The target is the bacterial transcription elongation factor GreA.

Target sequence: MSKKHLLTQEGLEKLKKELDLLTGQRRKEVIERIQEAVAHGDLSENADYAQAKEEQSFIEGRIQELEEILKNAEIIKAGGHSNIVTVGSTVKVHANGSERSYTIVGSNEANPAAGKISNESVVGQKLLGSKRGDKVSIETPGGKSMYEVLEIS

Starting binder sequence: SKKKIKKIRKKIIRKIFRGFRRIFFRIFRKFYKEFRKENGKNFEANSELWQFYDEVMELFYKLEKKLMKN

Backbone model:
């Protein structure tokens, strides 16, 4: 069984658009260059053939990756899973008598000063999959702290 | 003759754009591979890089075709 990929509807549409462009336009253009290189048959056309074949392999690799992702996609509704923490969620928690908000993002988008934490961080990992009302234990430098999930948006 | 000049012009245009595509492809692939090592399967970021790839290749295609018409 292939790994399931969680996507928003918007994310799914982006990947479908990319796949359409690659399978239609980019693939066609590379095939045309290969055919032209074969038809001309000189030494410079052999170098062009080799380059076009490298590009073809690169493009086909991306196409295969996109097809796998789309075959195994599970769509999550934007805001429709407001009671389950996912990547892209903003989570309000209560800890140590105060409220804090975290937005779970990919590691490349993390900005702790802005409340954007990595899905791979300790806090991010513990909050993922939580529901409103859940209490999770998170280790801090001062020991374990209990975080209660108040809201998910 | 006009026919001979048109043939030479097409050869020059084809060779120039072959070079543009080769240089861009090799640079993009290098940075894309490094990005994938560090970021894994970040679907949105990968798609944004591929959108950039697509935009540049589209510009090369359109300009080459435009120059070939004459």
């Amino acid at each position: 069984m292939s790994k399931k990929h969680l996507l928003t509807q918007e994310g799914l549409e982006k990947l479908k658009k990319e796949l359409d462009l690659l399978t239609g336009q980019r693939r066609k253009e590379v095939i045309e260059r290969i055919q032209e290189a074969v038809a001309h048959g000189d030494l410079s056309e052999n170098a062009d053939y080799a380059q076009a074949k490298e590009e073809q392999s690169f493009i086909e690799g991306r196409i295969q990756e996109l097809e796998e992702i789309l075959k195994n996609a599970e769509i999550i509704k934007a805001g429709g899973h407001s009671n389950i923490v996912t990547v892209g969620s903003t989570v309000k928690v209560h800890a140590n008598g105060s409220e804090r908000s975290y937005t779970i993002v990919g590691s490349n988008e993390a900005n702790p000063a802005a409340g954007k934490i990595s899905n791979e961080s300790v806090v991010g990992q513990k909050l993922l999959g939580s529901k409103r009302g859940d209490k999770v234990s998170i280790e801090t430098p001062g020991g374990k702290s209990m975080y209660e999930v108040l809201e998910i948006s | 003759s006009k026919k001979k000049i048109k043939k030479i012009r097409k050869k020059i245009i084809r060779k120039i754009f072959r070079g543009f595509r080769r240089i861009f492809f090799r640079i993009f692939r290098k940075f894309y591979k490094e990005f994938r090592k560090e970021n894994g399967k970040n679907f949105e970021a990968n798609s944004e890089l591929w959108q950039f790839y697509d935009e540049v290749m589209e510009l090369f295609y359109k300009l080459e075709k435009k120059l070939m018409k004459n």

All structures here were modeled, so every effect on binding is a prediction rather than a measurement.

## Variant 1: Glu58→Tyr

Glu58, on the binder's second helix, hydrogen-bonded to target Gln25 and formed a salt bridge with Arg26, but also lay near the like-charged Glu29. The Glu58→Tyr variant seemed, in the model, to bind about as strongly as its parent, the starting design.

The tyrosine only grazed Gln25 and Arg26, while binder Phe43 picked up target Leu15 and binder Tyr53 reached Arg26. Losing the salt bridge may have been offset by relieving the repulsion. Glu58 was kept.

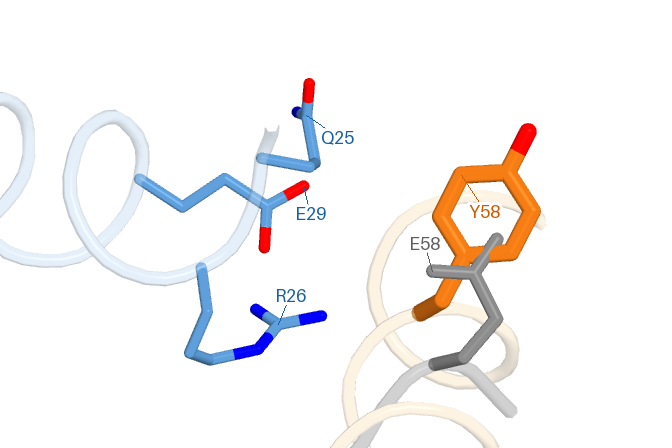
Glu58→Tyr near target Gln25, Arg26 and Glu29, with the old side chain gray, the new one orange and the target's residues blue. Throughout, dashed lines are the polar contacts of just the one model drawn; the text follows the consensus of the predictions, so the two can differ.

## Variant 2: Trp50→Tyr

Binder Trp50, on the second helix, packed against target Glu18, Leu22, Phe58 and Arg62. The prediction classed Trp50→Tyr as affinity-reducing.

The variant could not be placed on the target with confidence, so there were no reliable contacts to interpret. Possibly a smaller but still rigid ring, tipped with a hydroxyl, fitted this partly hydrophobic site poorly. The mutation was dropped.

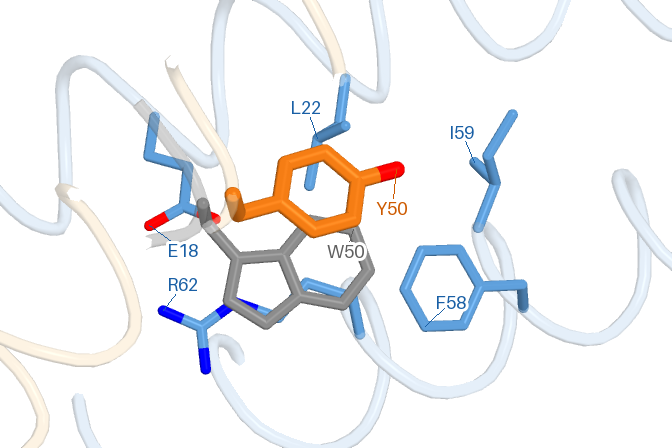
Trp50→Tyr with target Glu18, Leu22, Phe58, Ile59 and Arg62.

## Variant 3: Phe43→Tyr

Phe43, at the start of the binder's second helix, lay against target His5, Leu7 and Ile69. What Phe43→Tyr did to predicted binding, relative to the parent, was improve it.

The tyrosine kept that packing, extended it to Leu15 and hydrogen-bonded to His5. Next door, binder Glu44 settled against target Lys14. The site probably suited tyrosine because it offered hydrophobic surface for the ring and a polar partner for the hydroxyl. This variant became the parent.

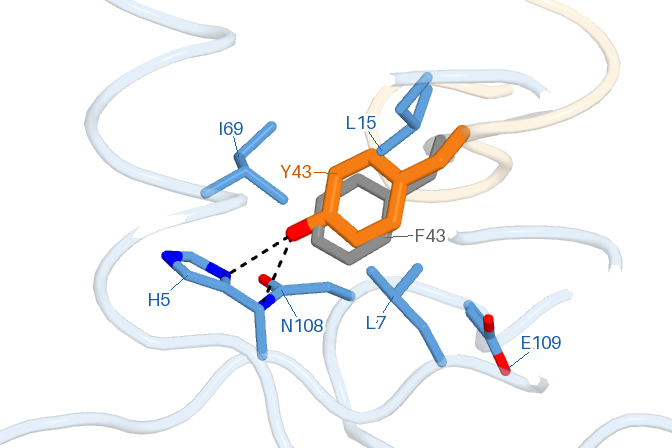
Phe43→Tyr among target His5, Leu7, Leu15 and Ile69.

## Variant 4: Lys41→Gly

Lys41, in the loop between the binder's helices, had no consistent contact with the target. The binder bearing Lys41→Gly was predicted to engage the target far less tightly than the parent.

The glycine merely brushed target Asn108, but its neighbors rearranged. Binder Tyr43 lost its hydrogen bond to His5 and its packing on Ile69, meeting target Gly11 and the Asn108 backbone instead. Binder Asn42 bonded to the backbone of target Ala110, and Glu44 left target Lys14. Glycine allows many more backbone conformations, so it may have unsettled the loop that positioned Tyr43. Lys41 stayed.

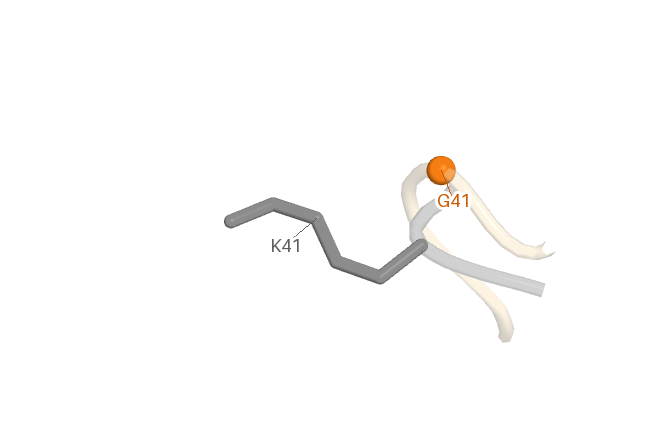
Lys41→Gly, with the old binder laid onto the new pose and no target residue close enough to be drawn.

## Variant 5: Trp50→Met

The parent still had Trp50, lodged among target Glu18, Leu22, Phe58 and Arg62. Upon Trp50→Met, the complex was predicted to form more readily.

Methionine touched the same residues. Nearby, binder Ser47 and Gln51 gained hydrogen bonds to the backbone of target Lys14, and binder Glu44 packed on target Gly11. A slim, flexible, nonpolar chain could probably adapt to the site and let the helix seat more closely than either tryptophan or tyrosine allowed. Met50 was carried forward with Tyr43.

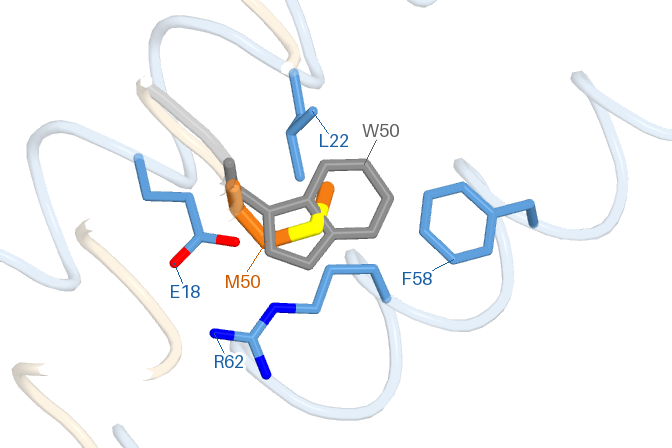
Trp50→Met amid target Glu18, Leu22, Phe58 and Arg62.

## Variant 6: Asp54→Ile

Binder Asp54, one helical turn beyond Met50, packed on target Leu21 and Arg26 and made a salt bridge with the arginine. The Asp54→Ile variant appeared in the model to bind more strongly than the parent.

Isoleucine gave up the salt bridge but packed on Leu21, Leu22 and Arg26. Binder Tyr53 gained packing and a hydrogen bond with target Glu55, and binder Glu58 packed on Gln25. In exchange, Met50 left Leu22, Ser47 lost its bond to the Lys14 backbone, and binder Gln51 left Lys17. Covering the leucines with a hydrocarbon side chain was probably worth more than the charge pair. Ile54 joined Tyr43 and Met50 in the new parent.

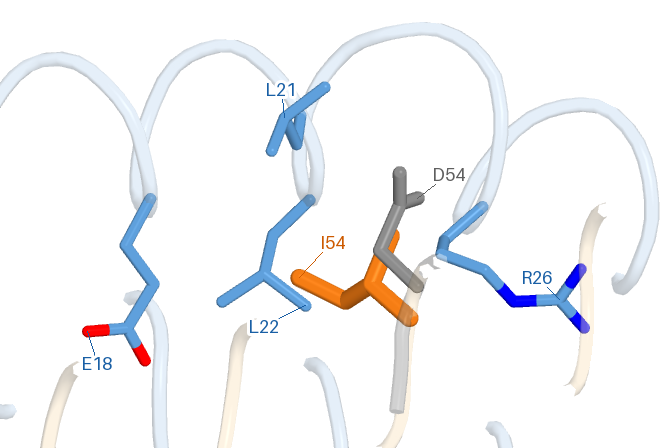
Asp54→Ile beside target Glu18, Leu21, Leu22 and Arg26.

## Variant 7: Tyr32→Phe

Tyr32, on the binder's first helix, rested on target Phe58. Tyr32→Phe was classed as neutral for predicted affinity.

Phenylalanine packed on Phe58 in the same way, which suggested that the hydroxyl contributed little. The parent was retained.

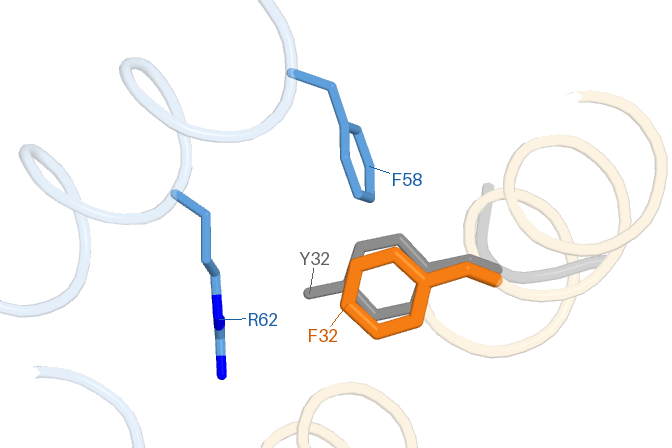
Tyr32→Phe with target Phe58 and Arg62.

## Variant 8: Arg21→Tyr

Binder Arg21, on the first helix, packed against target Arg33, putting like charges close together. The computed effect of Arg21→Tyr on binding was essentially nil.

Tyrosine kept the packing without the repulsion. Binder Arg14 reached target His40, Arg18 paired with target Glu36, and Tyr32 hydrogen-bonded to target Arg62. On the second helix, however, Glu48, Tyr53 and Ile54 lost their packing on target Lys14, Phe58 and Arg26, respectively. Gains on one helix may have canceled losses on the other. Arg21 remained.

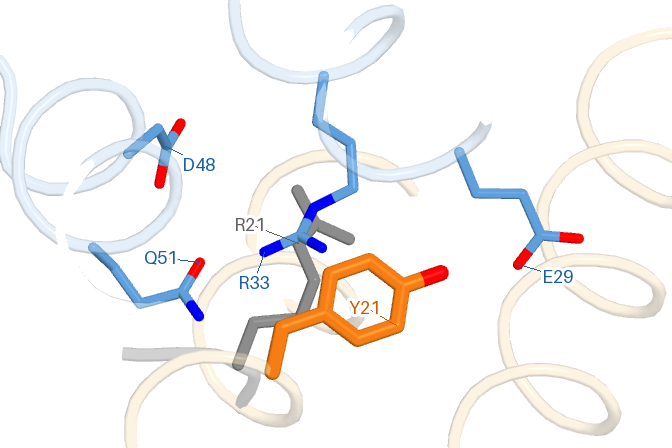
Arg21→Tyr with target Glu29, Arg33, Asp48 and Gln51.

## Variant 9: Glu48→Asp

Glu48, on the binder's second helix, packed on target Lys14 and formed a salt bridge with it. The binder bearing Glu48→Asp was expected to hold the target about as tightly as the parent.

Aspartate preserved both interactions, though binder Glu58 slipped off target Gln25. The long, flexible lysine could presumably reach either acid. The mutation was not adopted.

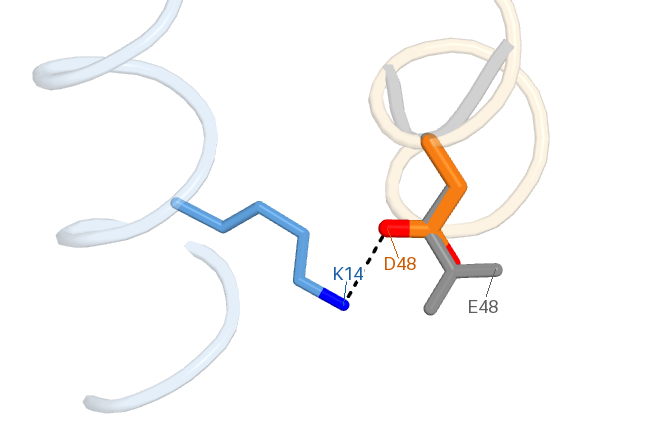
Glu48→Asp next to target Lys14.

## Variant 10: Gln51→Ile

Binder Gln51, on the second helix, hydrogen-bonded to the backbone of target Lys14 and packed on Glu18. With Gln51→Ile, the modeled complex formed about as readily as before.

Isoleucine could not make that bond, but it packed on target Lys17, Glu18 and Leu21. Binder Ser47 bonded to the Lys14 backbone instead and touched Leu15, while Glu48 lost its packing on Lys14. This looked like an even trade of polar for nonpolar contact, and Gln51 was kept.

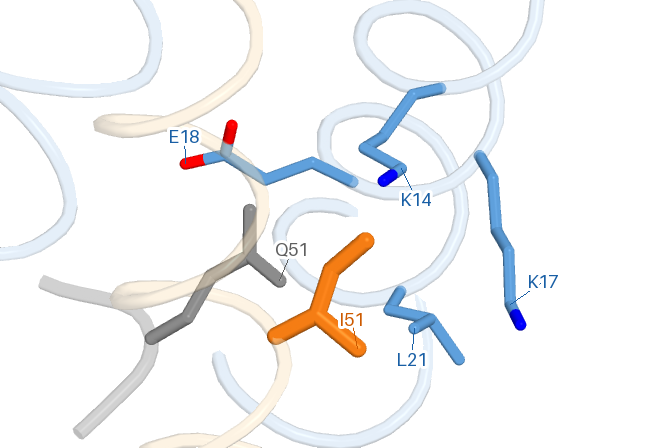
Gln51→Ile with target Lys14, Lys17, Glu18 and Leu21.

## Variant 11: Glu64→Gln

Glu64, late in the binder's second helix, made no persistent contact with the target. The Glu64→Gln variant seemed to match the parent in predicted binding strength.

Glutamine found no steady partner either, so the charge here probably mattered little. Binder Glu48 and Ile54 lost their packing on target Lys14 and Arg26, at no evident cost. The parent was unchanged.

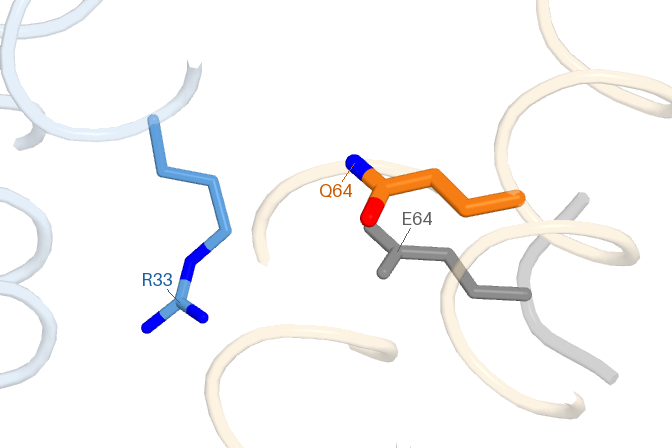
Glu64→Gln with target Arg33.

## Variant 12: Arg22→Glu

In the parent, Arg22 on the binder's first helix only skimmed target Ala47 and Gln51. The prediction put Arg22→Glu in the affinity-neutral class.

Glutamate made only glancing contact with target Gln51. That even a charge reversal was tolerated suggested a position at the fringe of the interface. Arg22 stayed.

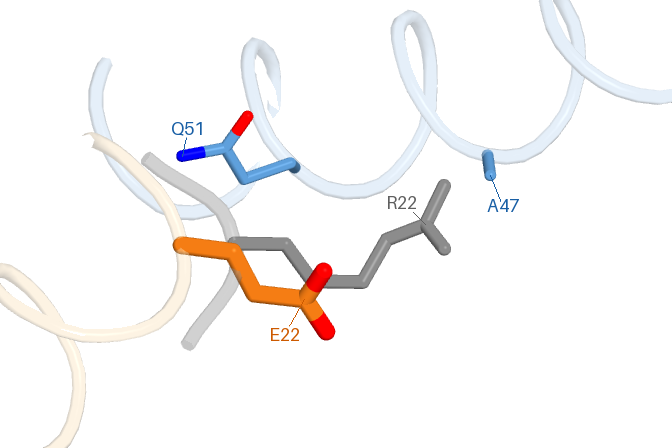
Arg22→Glu near target Ala47 and Gln51.

## Variant 13: Ser47→Gly

Binder Ser47, on the second helix between Tyr43 and Met50, packed on target Lys14 and hydrogen-bonded to Glu18. What Ser47→Gly did to predicted binding was reduce it sharply.

Glycine made only faint contact with target Glu18 and Arg62. Binder Glu48 lost both its packing and its salt bridge with Lys14, and binder Gln51 lost its bond to that residue's backbone. Removing the hydroxyl and inserting a poor helix former probably loosened this whole stretch, though the two effects could not be separated. The mutation was discarded.

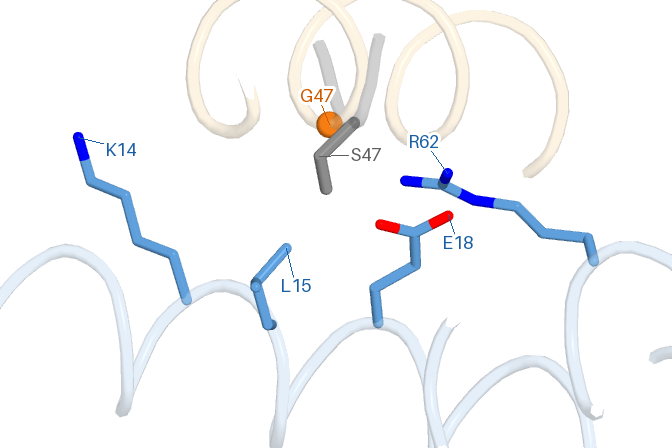
Ser47→Gly with target Lys14, Leu15, Glu18 and Arg62.

## Variant 14: Phe28→Ala

Phe28, on the binder's first helix, was among the side chains packed around target Phe58. The binder bearing Phe28→Ala was computed to engage the target about as tightly as the parent.

Alanine made no lasting contact. Binder Tyr32 hydrogen-bonded to target Arg62, Glu44 bonded to target Thr8, and binder Glu58 no longer lay near Glu29. These shifts may have compensated, or the other side chains around Phe58 may have made this ring dispensable. Phe28 was retained.

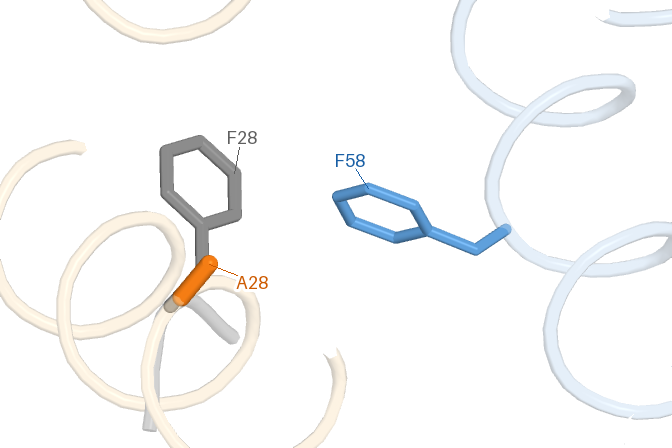
Phe28→Ala beside target Phe58.

## Variant 15: Tyr32→His

Binder Tyr32 still lay against target Phe58 in the parent. Upon Tyr32→His, the complex was predicted to form about as readily.

Histidine also packed on Phe58. Taken with the phenylalanine variant, this suggested that rings of differing size and polarity served equally well. The parent kept its tyrosine.

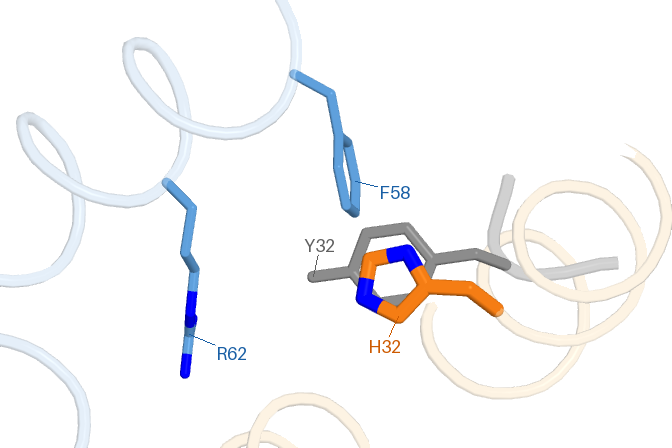
Tyr32→His with target Phe58 and Arg62.

## Variant 16: Arg22→Gln

Binder Arg22 lay just within reach of target Ala47 and Gln51. In the model, the Arg22→Gln variant seemed to bind about as strongly as the parent.

Glutamine only brushed target Gln51, and binder Tyr32 gained a hydrogen bond to target Arg62. With positive, negative and neutral side chains all faring alike, position 22 probably contributed little. The mutation was not carried forward.

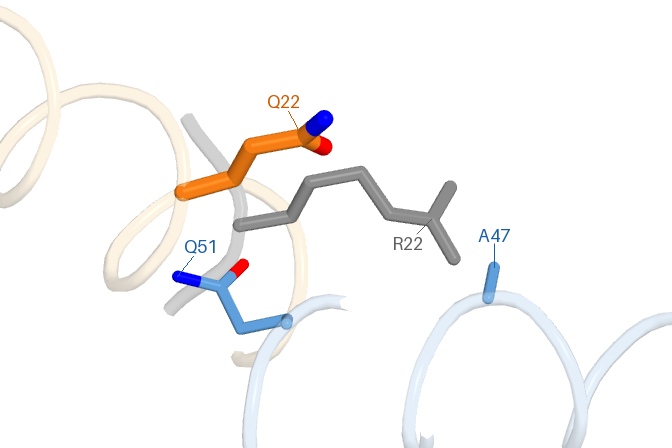
Arg22→Gln near target Ala47 and Gln51.

## Variant 17: Asn42→Ala

Asn42, the binder loop residue just before Tyr43, lightly touched target Asn108. Asn42→Ala was predicted to be affinity-neutral.

Alanine packed on target Glu120. Binder Glu44 also packed there and made a hydrogen bond through its backbone, but this brought like charges together, and binder Glu58 lost its packing on target Gln25. The gains and penalties may have balanced. Asn42 remained.

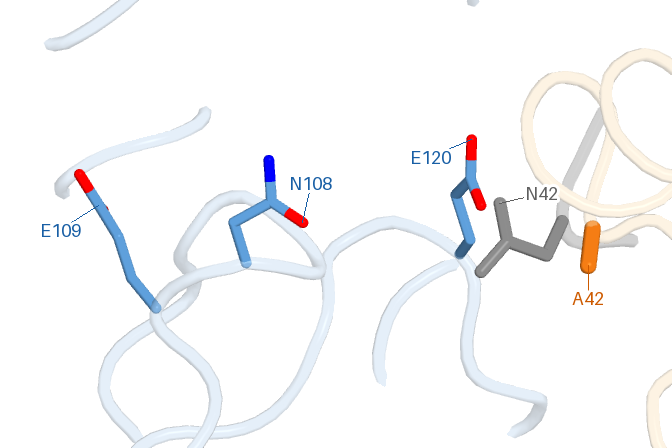
Asn42→Ala with target Asn108, Glu109 and Glu120.

## Variant 18: Tyr61→His

Tyr61, toward the end of the binder's second helix, packed on target Glu29. Tyr61→His did essentially nothing to predicted binding.

Histidine kept the packing and added a hydrogen bond to Glu29, while binder Glu58 lost its packing on Gln25. A bond at the edge of the interface, competing with water, probably added little. Tyr61 was kept.

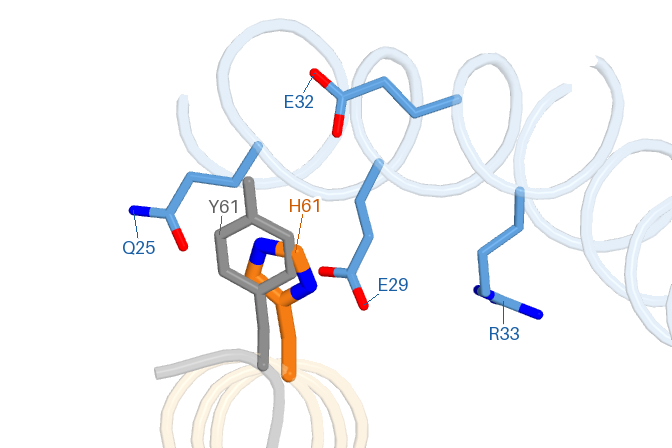
Tyr61→His with target Gln25, Glu29, Glu32 and Arg33.

## The final design

The best design carried Phe43→Tyr, Trp50→Met and Asp54→Ile. It was predicted to bind far better than the starting design, and its interface was modeled with confidence.

Final binder sequence: SKKKIKKIRKKIIRKIFRGFRRIFFRIFRKFYKEFRKENGKNYEANSELMQFYIEVMELFYKLEKKLMKN

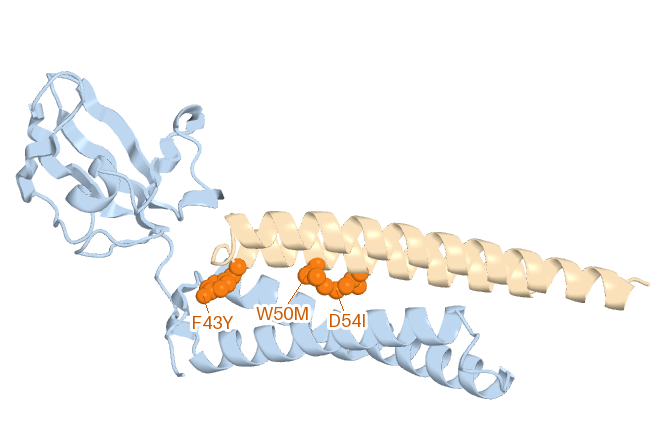
The whole final complex, with the target pale blue, the binder pale orange and the side chains that differ from the start as orange spheres.

## What GreA wants from a binder

The predictions favored a well-fitted stripe along the binder's second helix. At position 43 they preferred tyrosine, packing on target Leu7, Leu15 and Ile69 and hydrogen-bonding to His5. At 47 they favored keeping serine, bonded to target Glu18. At 50, against target Glu18, Phe58 and Arg62, flexible methionine did better than either aromatic tried. At 54, hydrophobic isoleucine over target Leu21 and Leu22 was preferred to aspartate, despite the lost salt bridge.

On the binder's first helix, Phe25, Phe28, Arg29 and Tyr32 surrounded target Phe58, while Arg18 and Arg36 paired with target Asp48 and Glu65. Of these, only positions 28 and 32 were varied, and both were tolerant. The mutations tried at binder positions 21, 22, 42, 48, 51, 58, 61 and 64 likewise left predicted binding about the same, even when they added a hydrogen bond or removed a repulsion.

The predictions argued against tyrosine at 50 and, most strongly, against glycine at 41 or 47. Both glycines disturbed their neighbors' contacts, so even a loop residue with no steady hold on the target may be needed to keep the interface in place.